User: A tryptophan sits on a helix at this site, near an open strand edge. The target is the N-terminal part of a disulfide bond isomerase protein from Cyanophyceae, and the binder is a 94-residue minibinder.

Target: MNTKVLSIELTEVTGLFKVMVSIGENCHEFTMTAETDKMGDRQVHLINGDEKFWELFKFNQHLAQGLYNLTAKAYNGEAIEVPQDIGQFYADLPRNLVS

Starting binder: SLEELAEVLRKFTAKEVKDLIDFIKKVWKKYKNKGVFYFEFFDDDENYQELLKQINYLFWEARRNGKIEKVFKAIIKIMEEVLEELEEEEAAAQ

In silico complex, binder last:
């Protein structure tokens, strides 16, 4: 199933974003957080999603990666093109890999 | 894997590994098994990008398997072992 980011919206809480995606014909809404922290001298983004984000994408890490990257861009004030295709959602593992 | 993490860690200095250990412990205390972390450095250092890839992968798998605390402790143990190796190497080079 095709997965698109429909929106990443700032909330009134800094670093808290409301994210809308479509997976096939179904729309889903969840939140993601971003913050800056330090590891020694280096600046690091620490990015996370809520429990709904996890339940949606725990078997589709490649889509979670895309959402982390886009959330980091939004946090940095970069423009994000939406709607944006971020890849295929795999609901099931193949049982027969013949041919 | 933990072995792949150890290999990547050996490309860093003792100070860099110590800073990483302190950071991972801080993040653990803040979140206490609650999240999947994604770390992104602001620069394109190839060794740091590989390090993040290994750490992010290990935490993702650990959460999916219900073993976050066990994997966190294993990661810290490996980082401390590599830190000791690097400290010995750097002291011998003085």
């Amino acid at each position: 199933m095709n997965t698109k980011v429909l929106s990443i919206e700032l909330t009134e809480v800094t670093g808290l974003f409301k994210v809308m995606v479509s997976i096939g014909e179904n729309c889903h809404e969840f939140t993601m957080t971003a913050e800056t922290d330090k590891m020694g001298d280096r600046q690091v983004h620490l990015i996370n999603g809520d429990e709904k984000f996890w339940e949606l994408f725990k078997f589709n890490q490649h889509l979670a990666q895309g959402l982390y990257n886009l959330t980091a861009k939004a946090y940095n004030g970069e423009a994000i093109e939406v709607p944006q295709d971020i890849g295929q959602f795999y609901a099931d593992l193949p049982r027969n890999l013949v041919s | 894997s933990l072995e792949e993490l150890a290999e990547v860690l050996r490309k860093f200095t003792a100070k860099e590994v110590k800073d990483l250990i302190d950071f991972i412990k801080k993040v653990w205390k803040k979140y206490k098994n609650k999240g999947v972390f994604y770390f992104e450095f602001f620069d394109d250092d190839e060794n740091y990008q590989e390090l993040l890839k290994q750490i992010n992968y290990l935490f993702w798998e650990a959460r999916r398997n219900g073993k976050i605390e066990k994997v966190f402790k294993a990661i810290i143990k490996i980082m401390e072992e590599v830190l000791e190796e690097l400290e010995e190497e750097e002291a011998a080079a003085q």

How do they meet?

Model: That tryptophan, the target's Trp54, touches the binder's third helix. A binder strand pairs with the target's His45 and Ile47, while the binder's second helix lies across Glu35 to Gly40. All structures and outcomes here are computed, with no experimental confirmation.

User: What does D19E/Y38F do to the binder?

Model: It is predicted to be tolerated. Glu19 still touches the target's Gly40. Phe38 gives up hydrogen bonds to the target's Gln65 and Asn69 but keeps its backbone pairing with Ile47, so the hydroxyl seems dispensable here. The starting design remains the incumbent, the best so far.

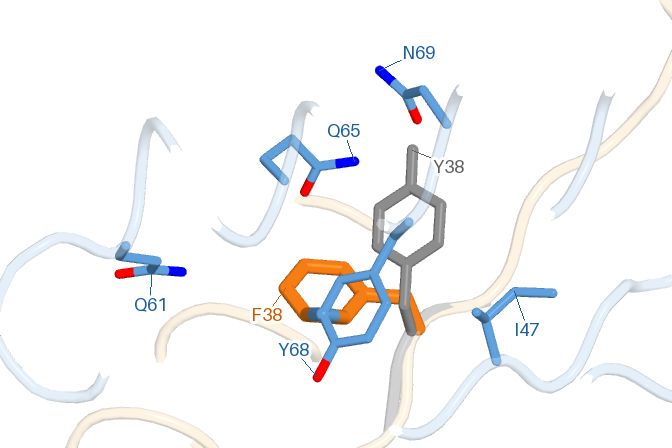
Y38F near the target's Ile47, Gln65, Tyr68 and Asn69, with the old side chain gray, the new one orange and target residues blue. Each close-up shows one of several predicted models, with close polar atoms joined by dashes; a bond that most other predictions lack is treated as absent in the text.

User: And Y48M?

Model: Computed binding holds level, so the incumbent stays. Methionine covers the target's Met39 and Arg42 as tyrosine does. A hydrogen bond to Arg42 disappears, perhaps offset by new salt bridges from the binder's Glu16 and Asp45.

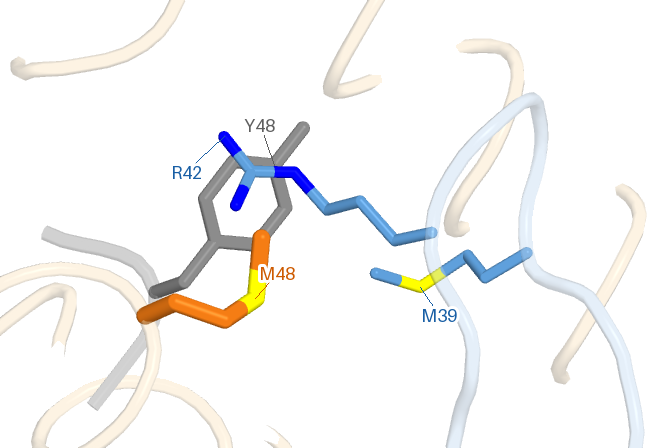
Y48M beside the target's Met39 and Arg42.

User: What about F39S, in the binder's strand?

Model: The prediction is essentially unchanged, and the mutation is not kept. Phe39 rests against the target's Leu46, whereas serine only grazes that strand, suggesting the ring contributes little.

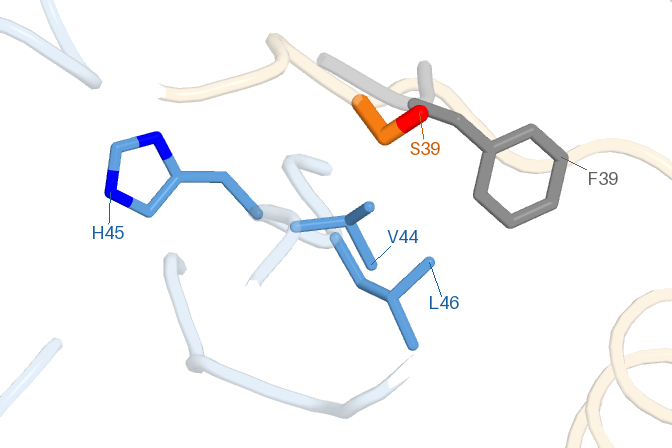
F39S with the target's Val44, His45 and Leu46.

User: How does F41Y/W60S fare?

Model: It brings a large predicted loss. The binder's Trp60 spans the target's Trp54, Phe57, Lys58, Gln61, Ala64 and Tyr68, while serine reaches only Gln61. Tyr41 hydrogen-bonds to the target's Arg42 but leaves Met39. Emptying that largely aromatic patch is the likelier cause, though neither mutation is tested alone.

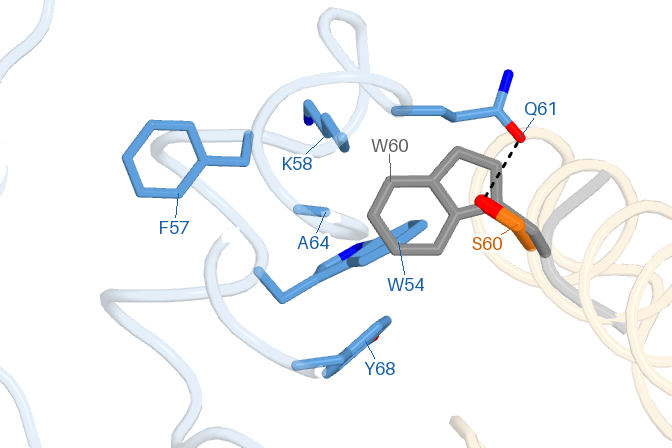
W60S amid the target's Trp54, Phe57, Gln61 and Tyr68.

User: What happens with E40Q/F41L?

Model: This variant comes out ahead in the prediction and becomes the incumbent. Gln40 keeps the backbone pairing with the target's His45, and its neutral amide adds a hydrogen bond to Asn69. Leu41 retains Arg42 but leaves Met39 and Val44, while the binder's Asp45 gains a salt bridge to Arg42. Either mutation could be responsible.

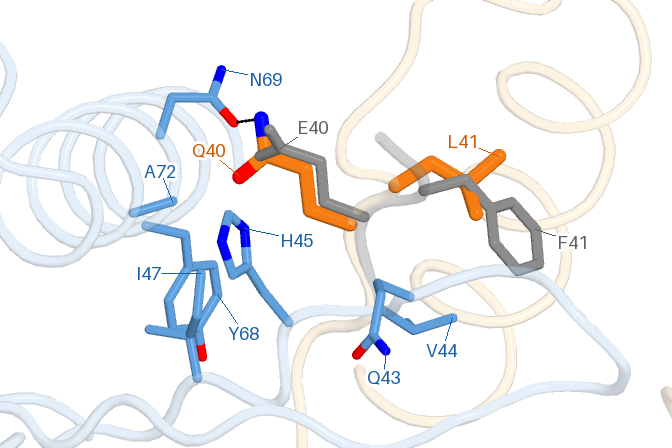
E40Q/F41L near the target's Val44, His45 and Asn69.

User: On that background, Y48M/R63L?

Model: The modelled interaction gets weaker. Met48 preserves the contacts with the target's Met39 and Arg42. Leu63 still touches the target's Trp54 but cannot replace arginine's salt bridge to Glu51. Since Y48M is neutral in the starting design, suspicion falls on R63L.

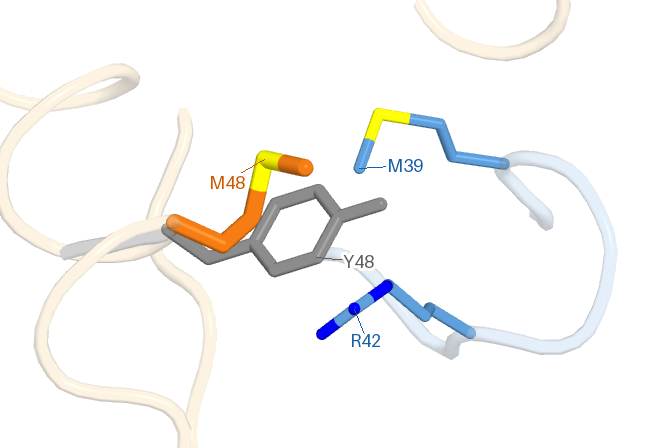
Y48M against the target's Met39 and Arg42.

User: What does the charge reversal K26D do?

Model: Computed binding goes up, making this the new incumbent. A salt bridge to the target's Asp37 gives way to two neighbouring negative charges, normally unfavorable. The binder's Phe42 picks up the target's Asn76, but Gln40 loses its hydrogen bond to Asn69. These contacts don't explain the gain.

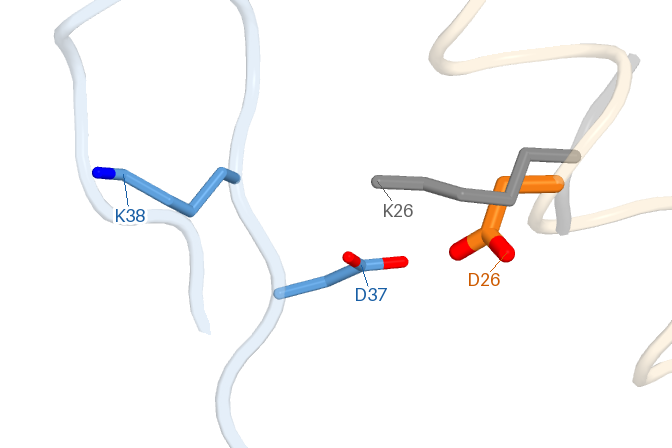
K26D beside the target's Asp37 and Lys38.

User: And a positive charge there again, D26R?

Model: That is predicted to be damaging. Arg26 forms a salt bridge to the target's Asp37 and bonds to Lys38's backbone, but the binder's Lys30 loses its bridges to Glu35 and Asp37, and Lys34 its bridge to Glu35. A positive residue at 26 may compete with these lysines.

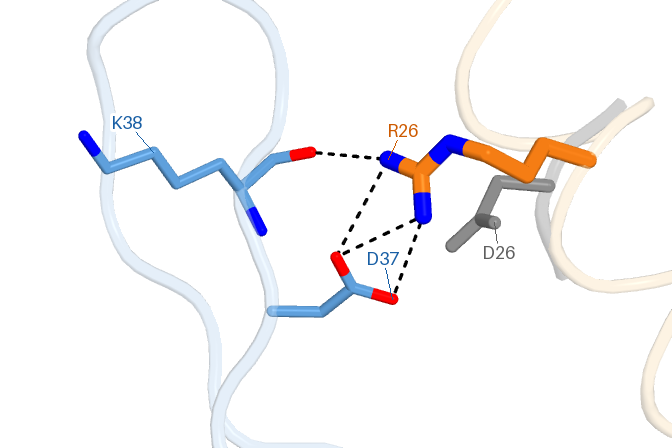
D26R facing the target's Asp37 and Lys38.

User: What about the conservative D45E?

Model: It comes out behind in the prediction. The binder's Asp45 forms a salt bridge with the target's Arg42, which glutamate hardly reaches. The longer side chain probably misplaces the charge.

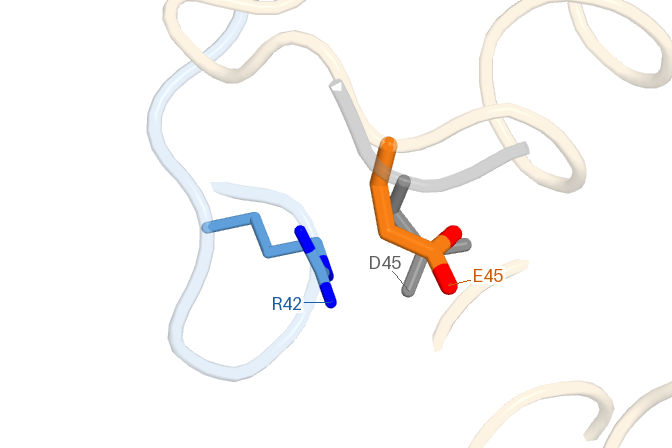
D45E next to the target's Arg42.

User: How does F23L compare?

Model: Computed binding goes down. The binder's Phe23 lies across the target's Asp37, Met39, Val44 and Leu46, and leucine keeps all but Leu46. This mostly hydrophobic surface appears to suit the broader ring.

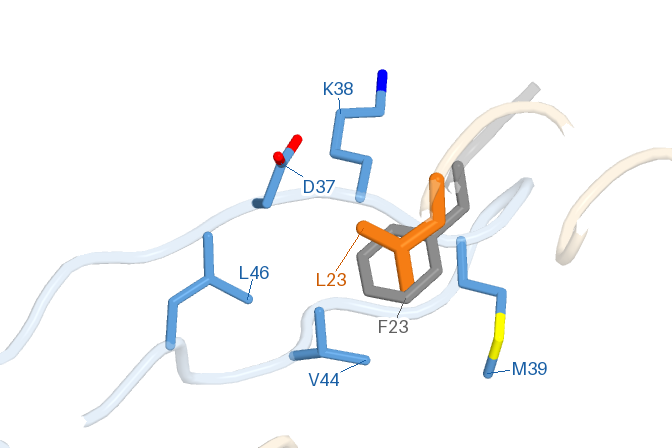
F23L over the target's Asp37, Met39, Val44 and Leu46.

User: And V36Y, in a binder loop?

Model: The result is a predicted loss. Tyrosine keeps valine's backbone hydrogen bond to the target's Asn48 and adds nothing. The binder's Lys30 and Lys34 both let go of the target's Glu35, so the bulk may disturb the preceding helix.

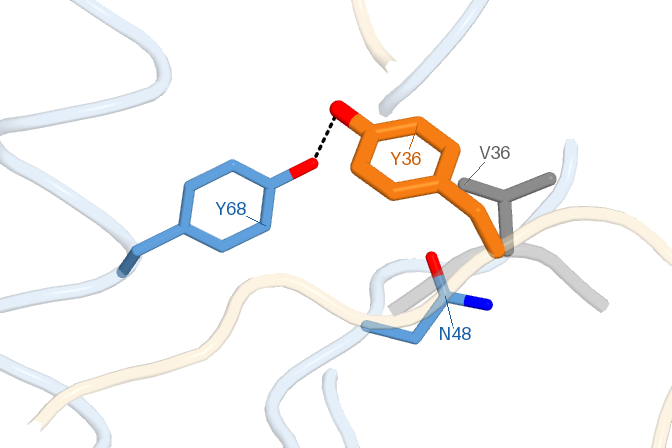
V36Y with the target's Asn48 and Tyr68.

User: What comes of Y38W?

Model: The modelled interaction weakens. Trp38 keeps the backbone pairing with the target's Ile47 and lies against Gln65 and Tyr68, but lacks the hydrogen bond to Gln65. The binder's Val36 also releases the target's Asn48, hinting that the larger ring shifts the loop.

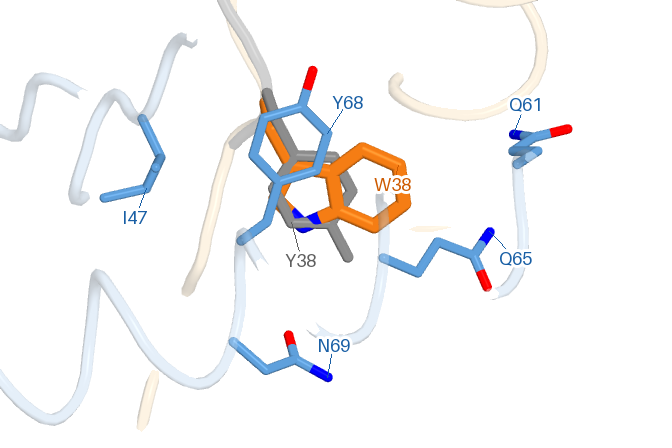
Y38W among the target's Ile47, Gln65 and Tyr68.

User: What about combining D26R/V36Y?

Model: The pair is predicted to be damaging, like each alone. Arg26 again engages the target's Asp37, and Tyr36 now reaches Tyr68. However, the binder's Lys30 loses Asp37 and Lys34 loses Glu35 and Asn48, which may outweigh those additions.

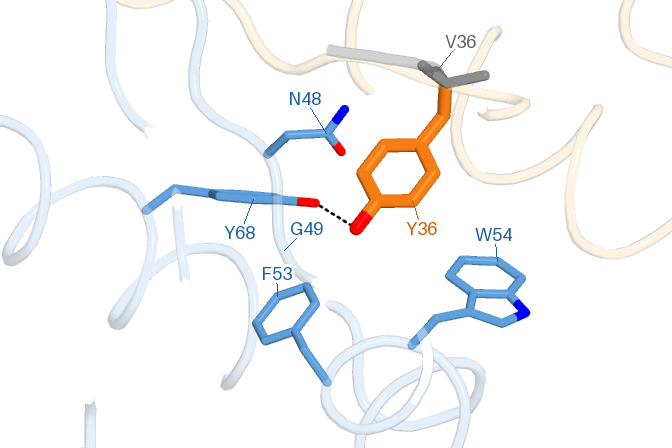
V36Y near the target's Asn48, Trp54 and Tyr68.

User: And V36Y/Y38N?

Model: This variant falls behind in the prediction. Tyr36 trades the backbone bond to the target's Asn48 for one to Gly49. The smaller Asn38 holds Ile47 and Tyr68 but leaves Gln65. Because V36Y loses on its own, asparagine's share is unclear.

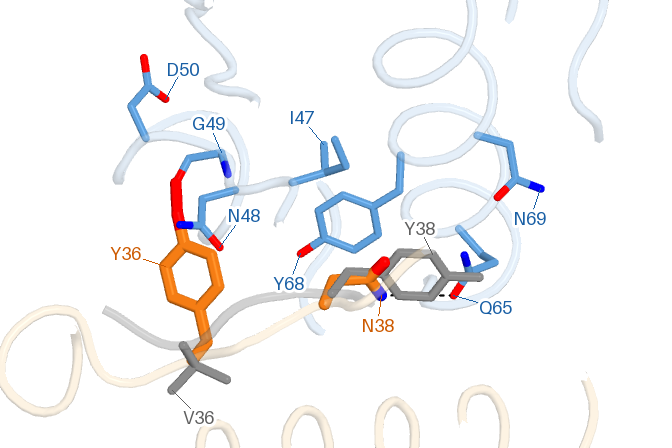
V36Y/Y38N with the target's Ile47, Asn48, Gly49, Gln65 and Tyr68.

User: How about K30Y/Y38F?

Model: Computed binding drops sharply. The binder's Lys30 bridges the target's Glu35 and Asp37, whereas tyrosine finds no lasting partner. Phe38 stays against the target's Tyr68 but leaves Gln65 for Gln61. Y38F is tolerated alongside D19E in the starting design, so losing the lysine is the likelier cause.

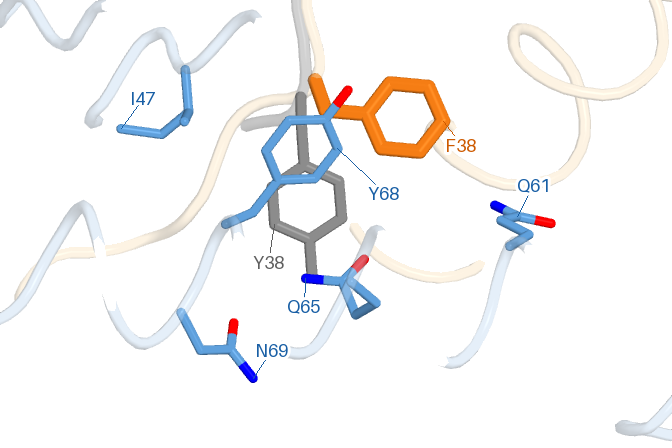
Y38F near the target's Gln61, Gln65 and Tyr68.

User: What does K30P do?

Model: It gives a large predicted loss. Proline forfeits the salt bridges to the target's Glu35 and Asp37, and may also distort the binder's helix. With tyrosine faring similarly, the missing positive charge is a plausible shared cause.

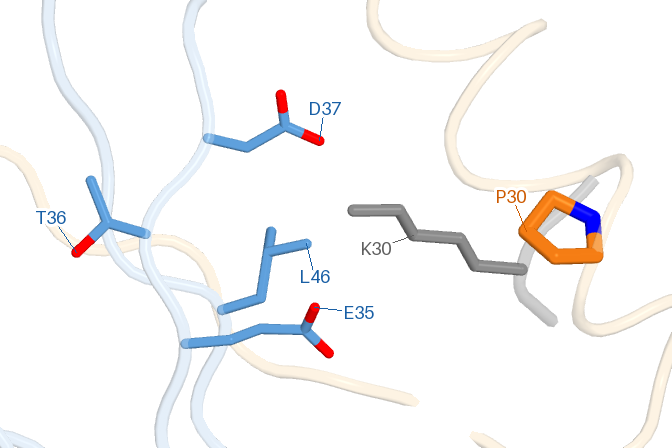
K30P opposite the target's Glu35 and Asp37.

User: And D19N?

Model: It is predicted to be tolerated, without displacing the incumbent. Asparagine touches the target's Gly40 just as aspartate does, so charge seems unimportant there.

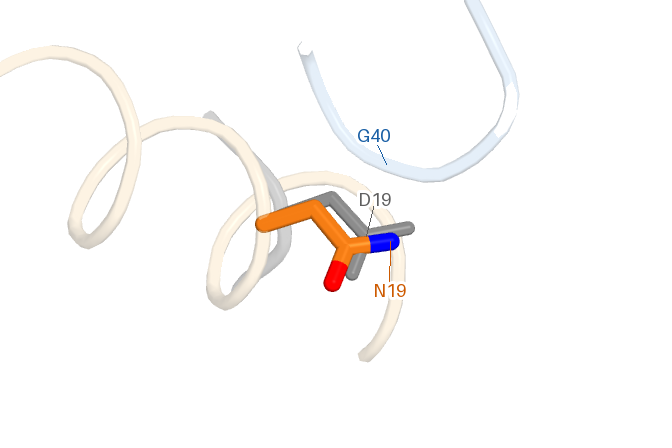
D19N beside the target's Gly40.

User: Which design is best overall, and what does this target want?

Model: The best carries K26D/E40Q/F41L and comes out ahead of the start, with a confidently predicted interface.

Final binder: SLEELAEVLRKFTAKEVKDLIDFIKDVWKKYKNKGVFYFQLFDDDENYQELLKQINYLFWEARRNGKIEKVFKAIIKIMEEVLEELEEEEAAAQ

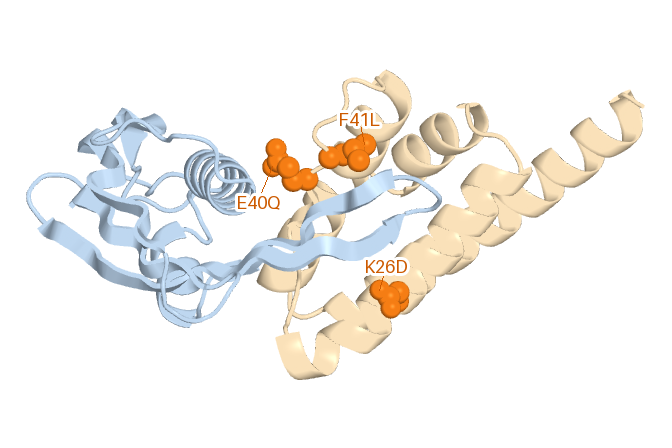
The final complex, with the target pale blue, the binder pale orange and the mutated side chains as orange spheres.

The predictions favor lysine at binder position 30, facing the target's Glu35 and Asp37, with aspartate at 26 despite its like charge. They favor a short acidic side chain at 45 for the target's Arg42, and phenylalanine at 23 over Met39, Val44 and Leu46. Binder positions 38 and 40 pair with the target's strand edge, with tyrosine suiting 38 and Gln40 and Leu41 preferred as a pair. Around the target's Trp54, the binder's Trp60 and Arg63 look worth keeping, though each is only changed alongside another mutation.

Binder positions 19, 39 and 48 appear permissive. The predictions discourage removing Lys30, placing a positive charge at 26, lengthening Asp45, shrinking Phe23 or Trp60, and putting bulkier residues at 36 or 38.